# Fitting a minibinder to a Lactobacillus GH25 lysozyme

Let's begin with the surface our binder covers. On this GH25 family lysozyme from Lactobacillus, a short helix lies beside a loop bearing a tyrosine and a methionine. The site also takes in several acidic side chains and, much later in the sequence, a strand whose backbone can pair with a partner.

Here is the target: MPKVKNGVDESSYQAGIDNTKIAGDFILVKATQGTGYINPAMNSQLKTAQKAGKKIGLYHFANAGNYVAEANFFLRIAKPYLKNAILALDYEGAAVPVGGVTWAKNFLDYVYKKTGTKPLIYMSLSDENSYNWRSISGKYYLWVAQYNSMTAHPGYKPRPIYGRLNSWSNSRLAIVQYTPAGRLTGWPGDLDLDYYNGQDIDWDNHAKNETKGDIEMTWHPLVKTTDMGAVCVTKKSDATLWAEPNNDKKLIMVPYGKTVIMQAESDKGFYQVTYKGKTGWVDWRTVITKKNPLFTNPNMHAVCQVTGPAVGHALPGGPKTGRKFKKGDRYKVLRMEKNYLLIGAGKDKWINGKKVNIIL

And here is our starting minibinder: GVRRLRPVAFVLKDGKLFETIEIRATESPERNAEGDPFIDIEVRFREPPTPEERRELQKLADEKFRVDFPNARVKLVD

The predicted pose of the binder on its target:
Amino acid sequence: MPKVKNGVDESSYQAGIDNTKIAGDFILVKATQGTGYINPAMNSQLKTAQKAGKKIGLYHFANAGNYVAEANFFLRIAKPYLKNAILALDYEGAAVPVGGVTWAKNFLDYVYKKTGTKPLIYMSLSDENSYNWRSISGKYYLWVAQYNSMTAHPGYKPRPIYGRLNSWSNSRLAIVQYTPAGRLTGWPGDLDLDYYNGQDIDWDNHAKNETKGDIEMTWHPLVKTTDMGAVCVTKKSDATLWAEPNNDKKLIMVPYGKTVIMQAESDKGFYQVTYKGKTGWVDWRTVITKKNPLFTNPNMHAVCQVTGPAVGHALPGGPKTGRKFKKGDRYKVLRMEKNYLLIGAGKDKWINGKKVNIIL
Amino acid sequence: GVRRLRPVAFVLKDGKLFETIEIRATESPERNAEGDPFIDIEVRFREPPTPEERRELQKLADEKFRVDFPNARVKLVD
């Protein structure tokens, strides 16, 4: 009989959990979110899981921004564990309607290309049912959530999903998250409980990733913002202006609190700026955006909010269409060209980027 | 008890995005015909929808939460 059946998934909400003291066969741990968040409890959670002899996995919470940047960030942080961990995309919240099936496919394909092993994708059963995932479901295994009770759930009591999978076959359903209200000895609060719907050899095949150092952060050159003035402000201390989009050759220091204009963004999480006549790159972690967030990265910003009365345009910079937008309304951003944003369903809805803020 | 659920978002047919600011799930003392408790889900958005938007959001929320919580009853709140 397979030994891997029951497990827990964890994030910063379980900081301090000791996985040697809780029952179960596997632990799935949040590693990263977007291009900038690292679960501060990740290493402790993984270390105690390994000490307990449990199987491990790591997941990335999608912001549905630049999928190459998000995947490279995830893989860089996950690198110490790649040999022995399942990798998964956590695809929920605003990322799903904003990124759609295509964003998820691109992320999964990129991770597969870089590691040689197919990650899982996590989603709610409702999201599985709401989209046609066939471009993904024949290739990547599903981790699905359905919670048919909000009652505190003592111990591991897995149950089948109610309803049907729309795009995945049952044979490609790897993990079911069946309660967010699990209670296990060894932790005082709620736990997400999961069960693994496969054989031990299948787990090891999903966990086998390449350990060779081929993972590079490669960002596509992004929209150069010349007329809109995206700004970065140094965050807590002086920020290094690097010669290239990496942390290697220093040009000059940019003082704490200094505002610089973002000219471009690299796939390595660096913003191109000019300071005192030198053009170079600042690490995204050393700055924050201010004033007009439309310029921070259109591939990292999939939602805009209208800042005042605005009208639609047929083309970027083209004739007005009569569609009106109200201050405060938010729209999914489909594409950006020439400081115009293509928004919404429909064929004709370009909005002047100066009339919106990009929000995340 | 009362539990807060993770935020979700809906995109309406005109492209407008509504993100939830709070989702509260409460197990009801009221039972369905099979004896299972209803789960009352209250959904609050960052800004109140118009009546037309509310009707579309109600349909989308019903579809989502009924699948994720089979005994769900969804109410949009301000």

Everything we say about structures and binding comes from computational prediction, with nothing measured. We compare each mutant with the baseline, the best design up to that point. Mutations are always in the 78-residue binder, and any higher residue number belongs to the target.

## The paired strands and the binder's helix

Should p.Lys16Arg and p.Leu17Asn be adopted, the target is expected to be held far more weakly. In the baseline, Lys16 forms a salt bridge with target Asp329, while Leu17 rests against Val303 and Arg330 and pairs with the latter's backbone. The mutant cannot be placed reliably. Polar asparagine may be a poor substitute for that leucine, but we cannot separate the two mutations, and we keep neither.

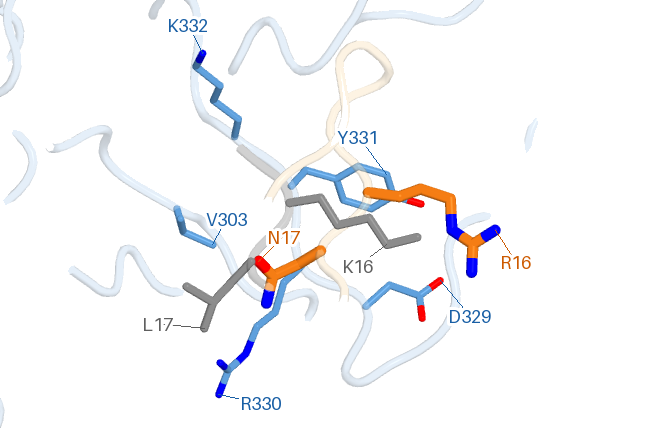
Here are p.Lys16Arg and p.Leu17Asn, with old side chains gray, new ones orange, and target residues, including Val303, Asp329 and Arg330, blue. In every panel, a dashed line is a polar contact in that particular model; the text counts only contacts that most of the models share.

With p.Arg6Pro, p.Ala9Pro, p.Lys13Arg and p.Val67Ile in place, the binder is predicted to underperform the baseline. Ile67 gains a contact with target Asn129, but Pro6 gives up arginine's salt bridges to Glu92 and Asp192, and binder Arg3 loses its bridge to Asp190. The lost charge pairs plausibly outweigh the added packing. The baseline stands.

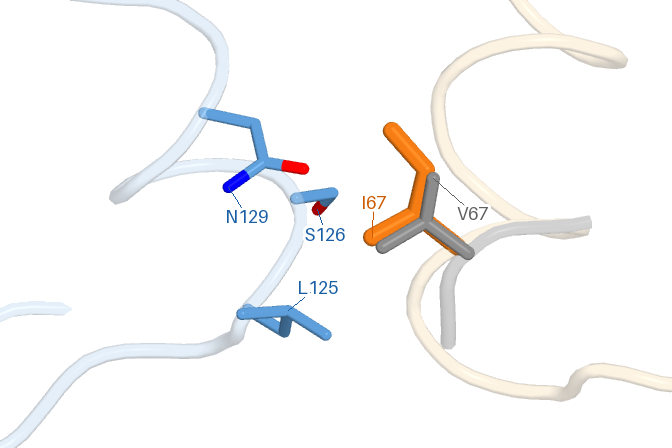
We see p.Val67Ile beside target Leu125, Ser126 and Asn129.

Per the model, combining p.Val67Trp and p.Phe69Tyr probably lowers affinity. Both lie in the binder's helix. Tryptophan reaches out to target Asn129 and Arg164, and tyrosine keeps phenylalanine's contacts with Tyr147 and Met150. Yet binder Arg3 loses its hydrogen bond to Met150, and Leu5 loses its packing there. Extra bulk may disturb the fit elsewhere, and we leave both behind.

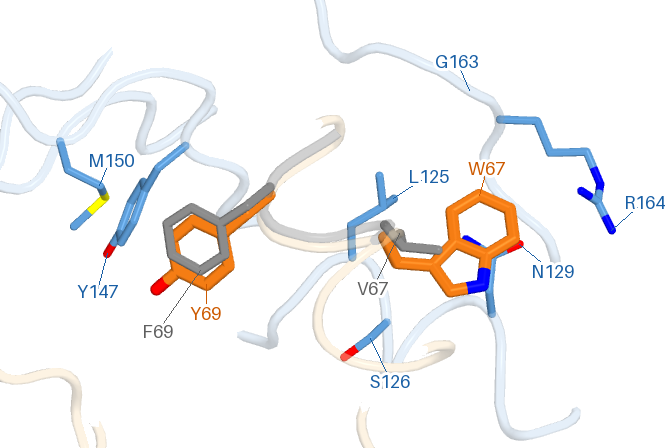
Here p.Val67Trp and p.Phe69Tyr appear among target residues including Asn129, Tyr147, Met150 and Arg164.

## The target's helix and methionine loop

Introducing p.Arg3Leu and p.Val67Leu sharply lowers predicted affinity, so neither stays. Leucine cannot reproduce Arg3's salt bridge to target Asp190, and at position 67 it would present a different shape to Leu125 and Ser126. Either could matter, as no dependable arrangement of the complex emerges.

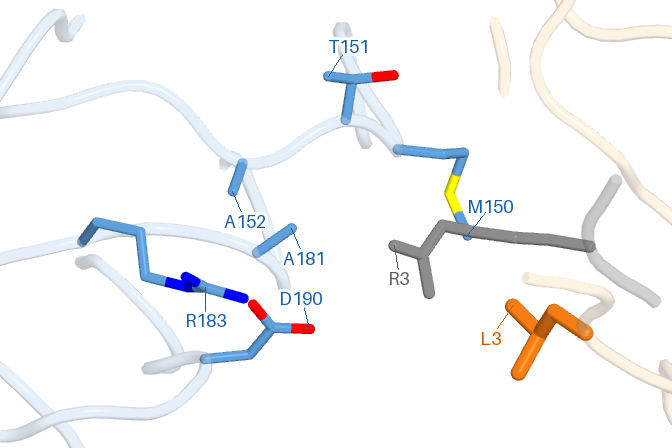
This view shows p.Arg3Leu with target Met150, Ala181, Arg183 and Asp190.

Consider p.Gly15Phe, p.Lys16Arg, p.Glu27Gln and p.Asp68Thr. Relative to the baseline, computed affinity is greatly lowered, and the binder's position becomes uncertain. In the baseline, Gly15 pairs with the backbone of target Lys332, Glu27 hydrogen-bonds to Thr151, and Asp68 bonds to both the side chain and backbone of Ser126. Threonine probably cannot replace that carboxylate, though all four mutations are suspects. We discard them.

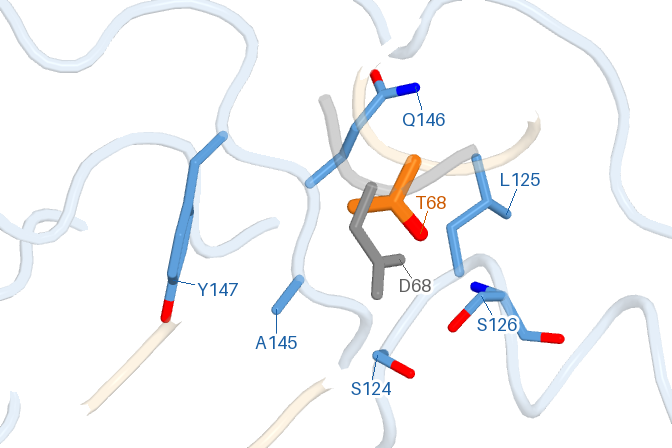
Laid onto the baseline's pose, p.Asp68Thr appears with target Leu125, Ser126 and Tyr147.

Applied together, p.Asp36Phe and p.Val67Ile are predicted to be beneficial for binding. Isoleucine preserves valine's branching near the backbone and its contacts with target Leu125, Ser126 and Gln146, while its slightly longer side chain reaches Asn129. Loop position 36 makes no lasting contact before or after, so contacts cannot explain any part it plays. Both mutations enter the baseline.

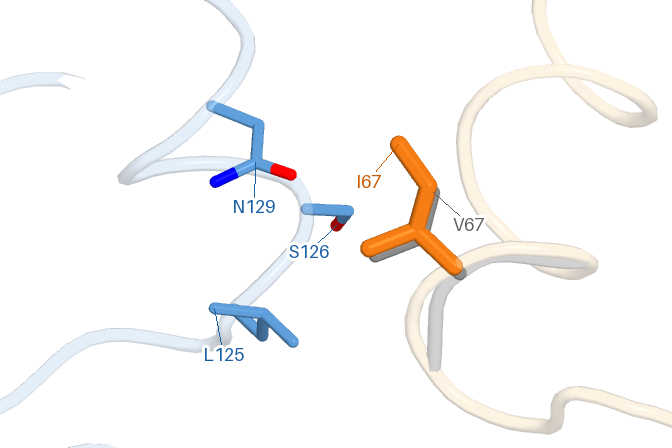
Target Leu125, Ser126 and Asn129 are drawn around p.Val67Ile.

## The salt bridges and the helix contact

Should p.Leu17Thr, p.Glu19Phe, p.Glu47Lys and p.Lys64Arg be adopted, we expect a much weaker hold on the target. No trustworthy complex is predicted, so we reason from the baseline. Phenylalanine cannot keep Glu19's salt bridge to target Arg330, threonine offers Val303 less nonpolar surface, and arginine may fit poorly where Lys64 meets Ser124, Ser126 and Asp127. None is retained.

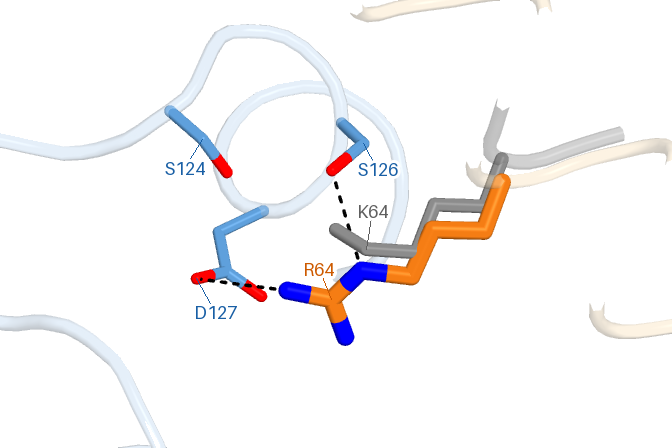
We see p.Lys64Arg beside target Ser124, Ser126 and Asp127.

With p.Gly1Leu and p.Ile67Gln in place, the modelled binder appears to fall far short of the baseline, and its placement is unresolved. Gly1 has no stable target contact to lose. Suspicion therefore leans toward putting a polar amide where Ile67 lies against target Leu125. We drop both.

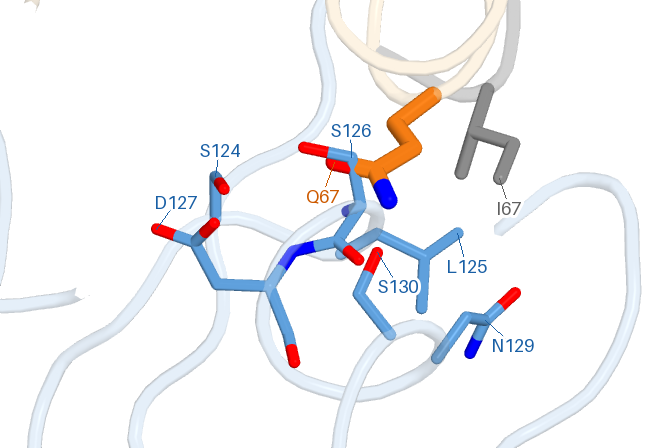
Overlaid on the baseline's pose, p.Ile67Gln is shown with target Leu125, Ser126 and Asn129.

Per the model, p.Arg3His, p.Lys16Gln, p.Glu19Trp and p.Arg46Lys together probably cut affinity severely. The first three remove salt bridges to target Asp190, Asp329 and Arg330, respectively. The binder shifts, with Trp19 against Ala94 and Lys46 against Pro298, and Gly15 and Leu17 lose their backbone pairing. The charge pairs may help keep the strands aligned. Our baseline is unchanged.

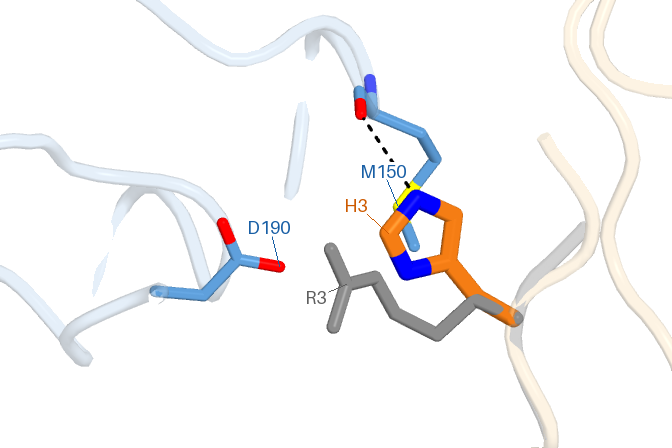
With the old binder laid onto the new pose, p.Arg3His appears beside target Met150 and Asp190.

Introducing p.Arg46Leu and p.Ile67Val keeps predicted affinity about the same. Leucine removes a positive charge near target Arg330, along with the packing there, and valine gives up Asn129. The effects may cancel, or both may be small. We stay with Arg46 and Ile67.

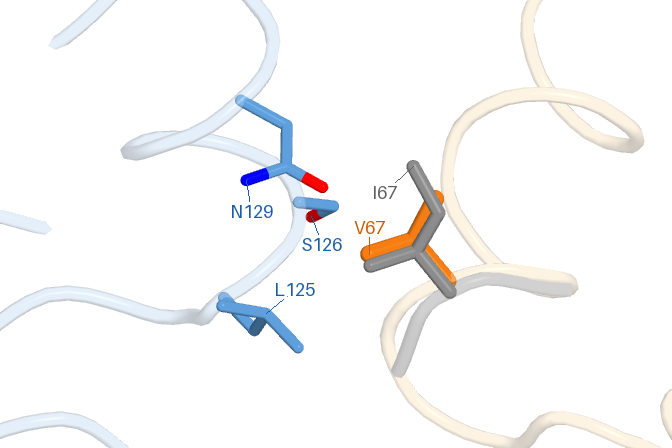
Here is p.Ile67Val with target Leu125, Ser126 and Asn129.

## The binder's first strand and following loop

Consider p.Val11Leu and p.Ile23Val. Relative to the baseline, computed affinity is raised. Val11 touches target Pro97, whereas the longer leucine touches both Pro97 and Lys332, spanning regions far apart in sequence. Strand position 23 has no persistent target contact either way, making leucine the likelier contributor, although it is not tested alone. We carry both forward.

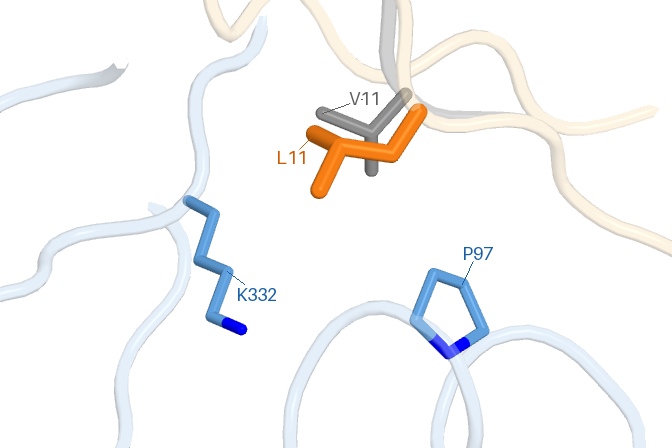
This view shows p.Val11Leu with target Pro97 and Lys332.

Applied to this baseline, p.Asp14Gly, p.Phe36Tyr, p.Glu47Arg and p.Lys64Phe are predicted to be highly detrimental to binding. The mutant finds no convincing position. In the baseline, Phe36 and Glu47 only graze the target, but Asp14 forms a salt bridge with Arg323, and Lys64 hydrogen-bonds to Ser124 and Ser126. Losing those polar side chains is a plausible cause. We set all four aside.

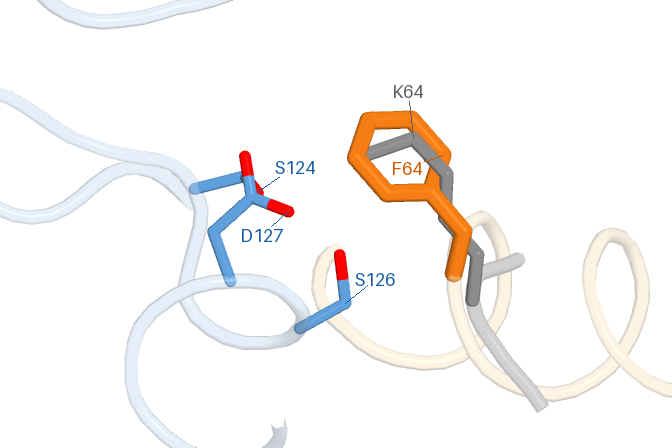
Laid onto the baseline's pose, p.Lys64Phe appears with target Ser124, Ser126 and Asp127.

## The binder's helix and nearby loops

Should p.Phe36Asp and p.Ile67Ala be adopted, the target is predicted to be held far more weakly. Alanine keeps target Ser126 and the backbone bond to Gln146 but no longer reaches Leu125 or Asn129. Binder Glu27 also loses hydrogen bonds to the methionine loop. Alanine is probably too small, though reversing the earlier mutation at 36 may contribute. Neither is kept.

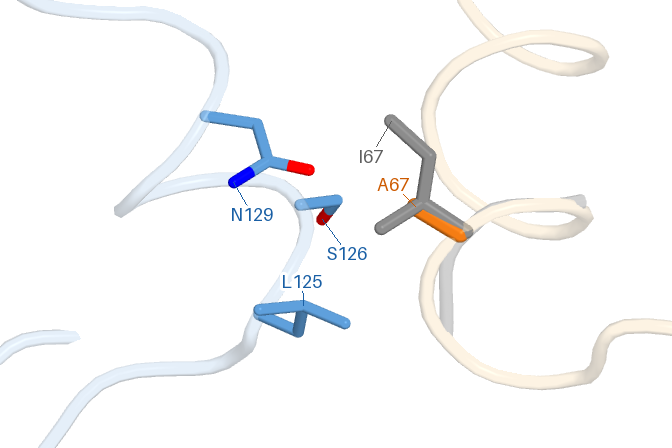
We see p.Ile67Ala beside target Leu125, Ser126 and Asn129.

With p.Leu5His and p.Asp68Lys in place, the binder is expected to underperform the baseline by a wide margin. His5 loses leucine's contact with target Met150. Lys68 leans on Tyr147 but forfeits aspartate's hydrogen bonds to Leu125, Ser126 and Tyr147. A long, positive side chain seems ill suited to a site that accommodates a short hydrogen-bond acceptor. The baseline stands.

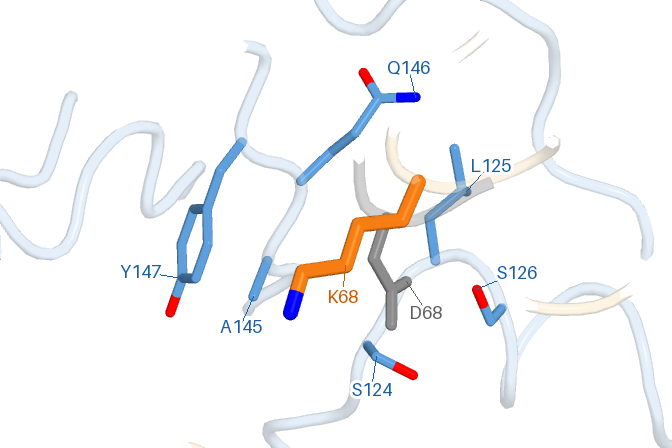
Target Leu125, Ser126, Gln146 and Tyr147 are drawn around p.Asp68Lys.

Per the model, p.Thr26Ser, p.Glu34Asp, p.Glu63Lys and p.Pro70Gly together probably boost affinity. The contacts don't explain this. Glu34's hydrogen bond to target Tyr162 disappears, as does Pro70's packing against Gln146 and Tyr162, and none of the new residues engages the target steadily. Glycine might let the end of the helix settle, but that is conjecture. We keep all four.

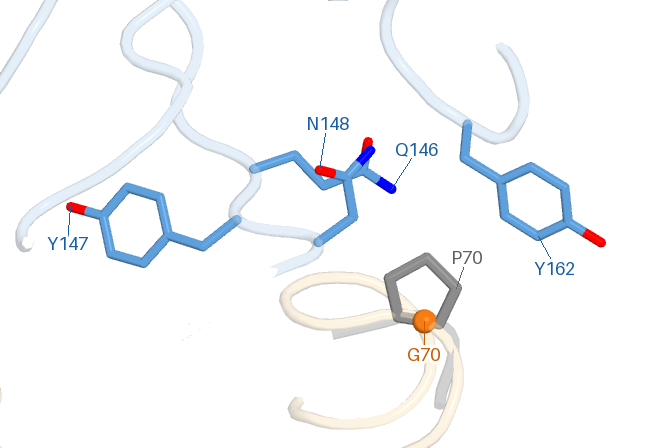
Here is p.Pro70Gly with target Gln146, Tyr147, Asn148 and Tyr162.

## The whole interface

Our best design carries p.Val11Leu, p.Ile23Val, p.Thr26Ser, p.Glu34Asp, p.Asp36Phe, p.Glu63Lys, p.Val67Ile and p.Pro70Gly. It is predicted to bind far better than the start, with a confidently modelled interface.

Here is its sequence: GVRRLRPVAFLLKDGKLFETIEVRASESPERNADGFPFIDIEVRFREPPTPEERRELQKLADKKFRIDFGNARVKLVD

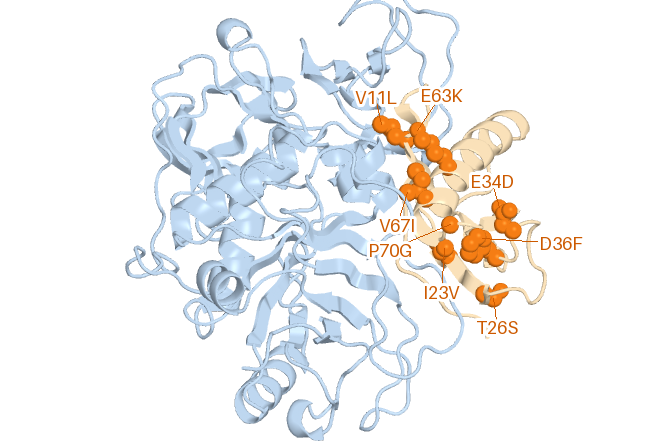
The final complex shows the target in pale blue and the binder in pale orange, with side chains that differ from the start as orange spheres.

So what does this target want? Every mutant combines mutations, so our lessons about single positions are inferences. On the binder's helix, the predictions favor Lys64 and Asp68 for hydrogen bonds around target Ser126, and Phe69 against Tyr147 and Met150. At 67 they favor a modest, beta-branched hydrophobic residue, isoleucine or perhaps equally valine. Mutants with alanine, glutamine, leucine or tryptophan there all fare worse.

Along the binder's strands, they favor Leu11 spanning target Pro97 and Lys332, with small Gly15 and nonpolar Leu17 maintaining the backbone pairing. Around these they favor complementary charges: binder Arg3, Arg6 and Lys16 facing carboxylates, and Asp14 and Glu19 facing arginines. Binder Glu27 adds hydrogen bonds to the methionine loop.

What the predictions discourage is trading those salt bridges and hydrogen bonds for bulk. They favor small extensions of packing that leave the polar network and the paired strands intact.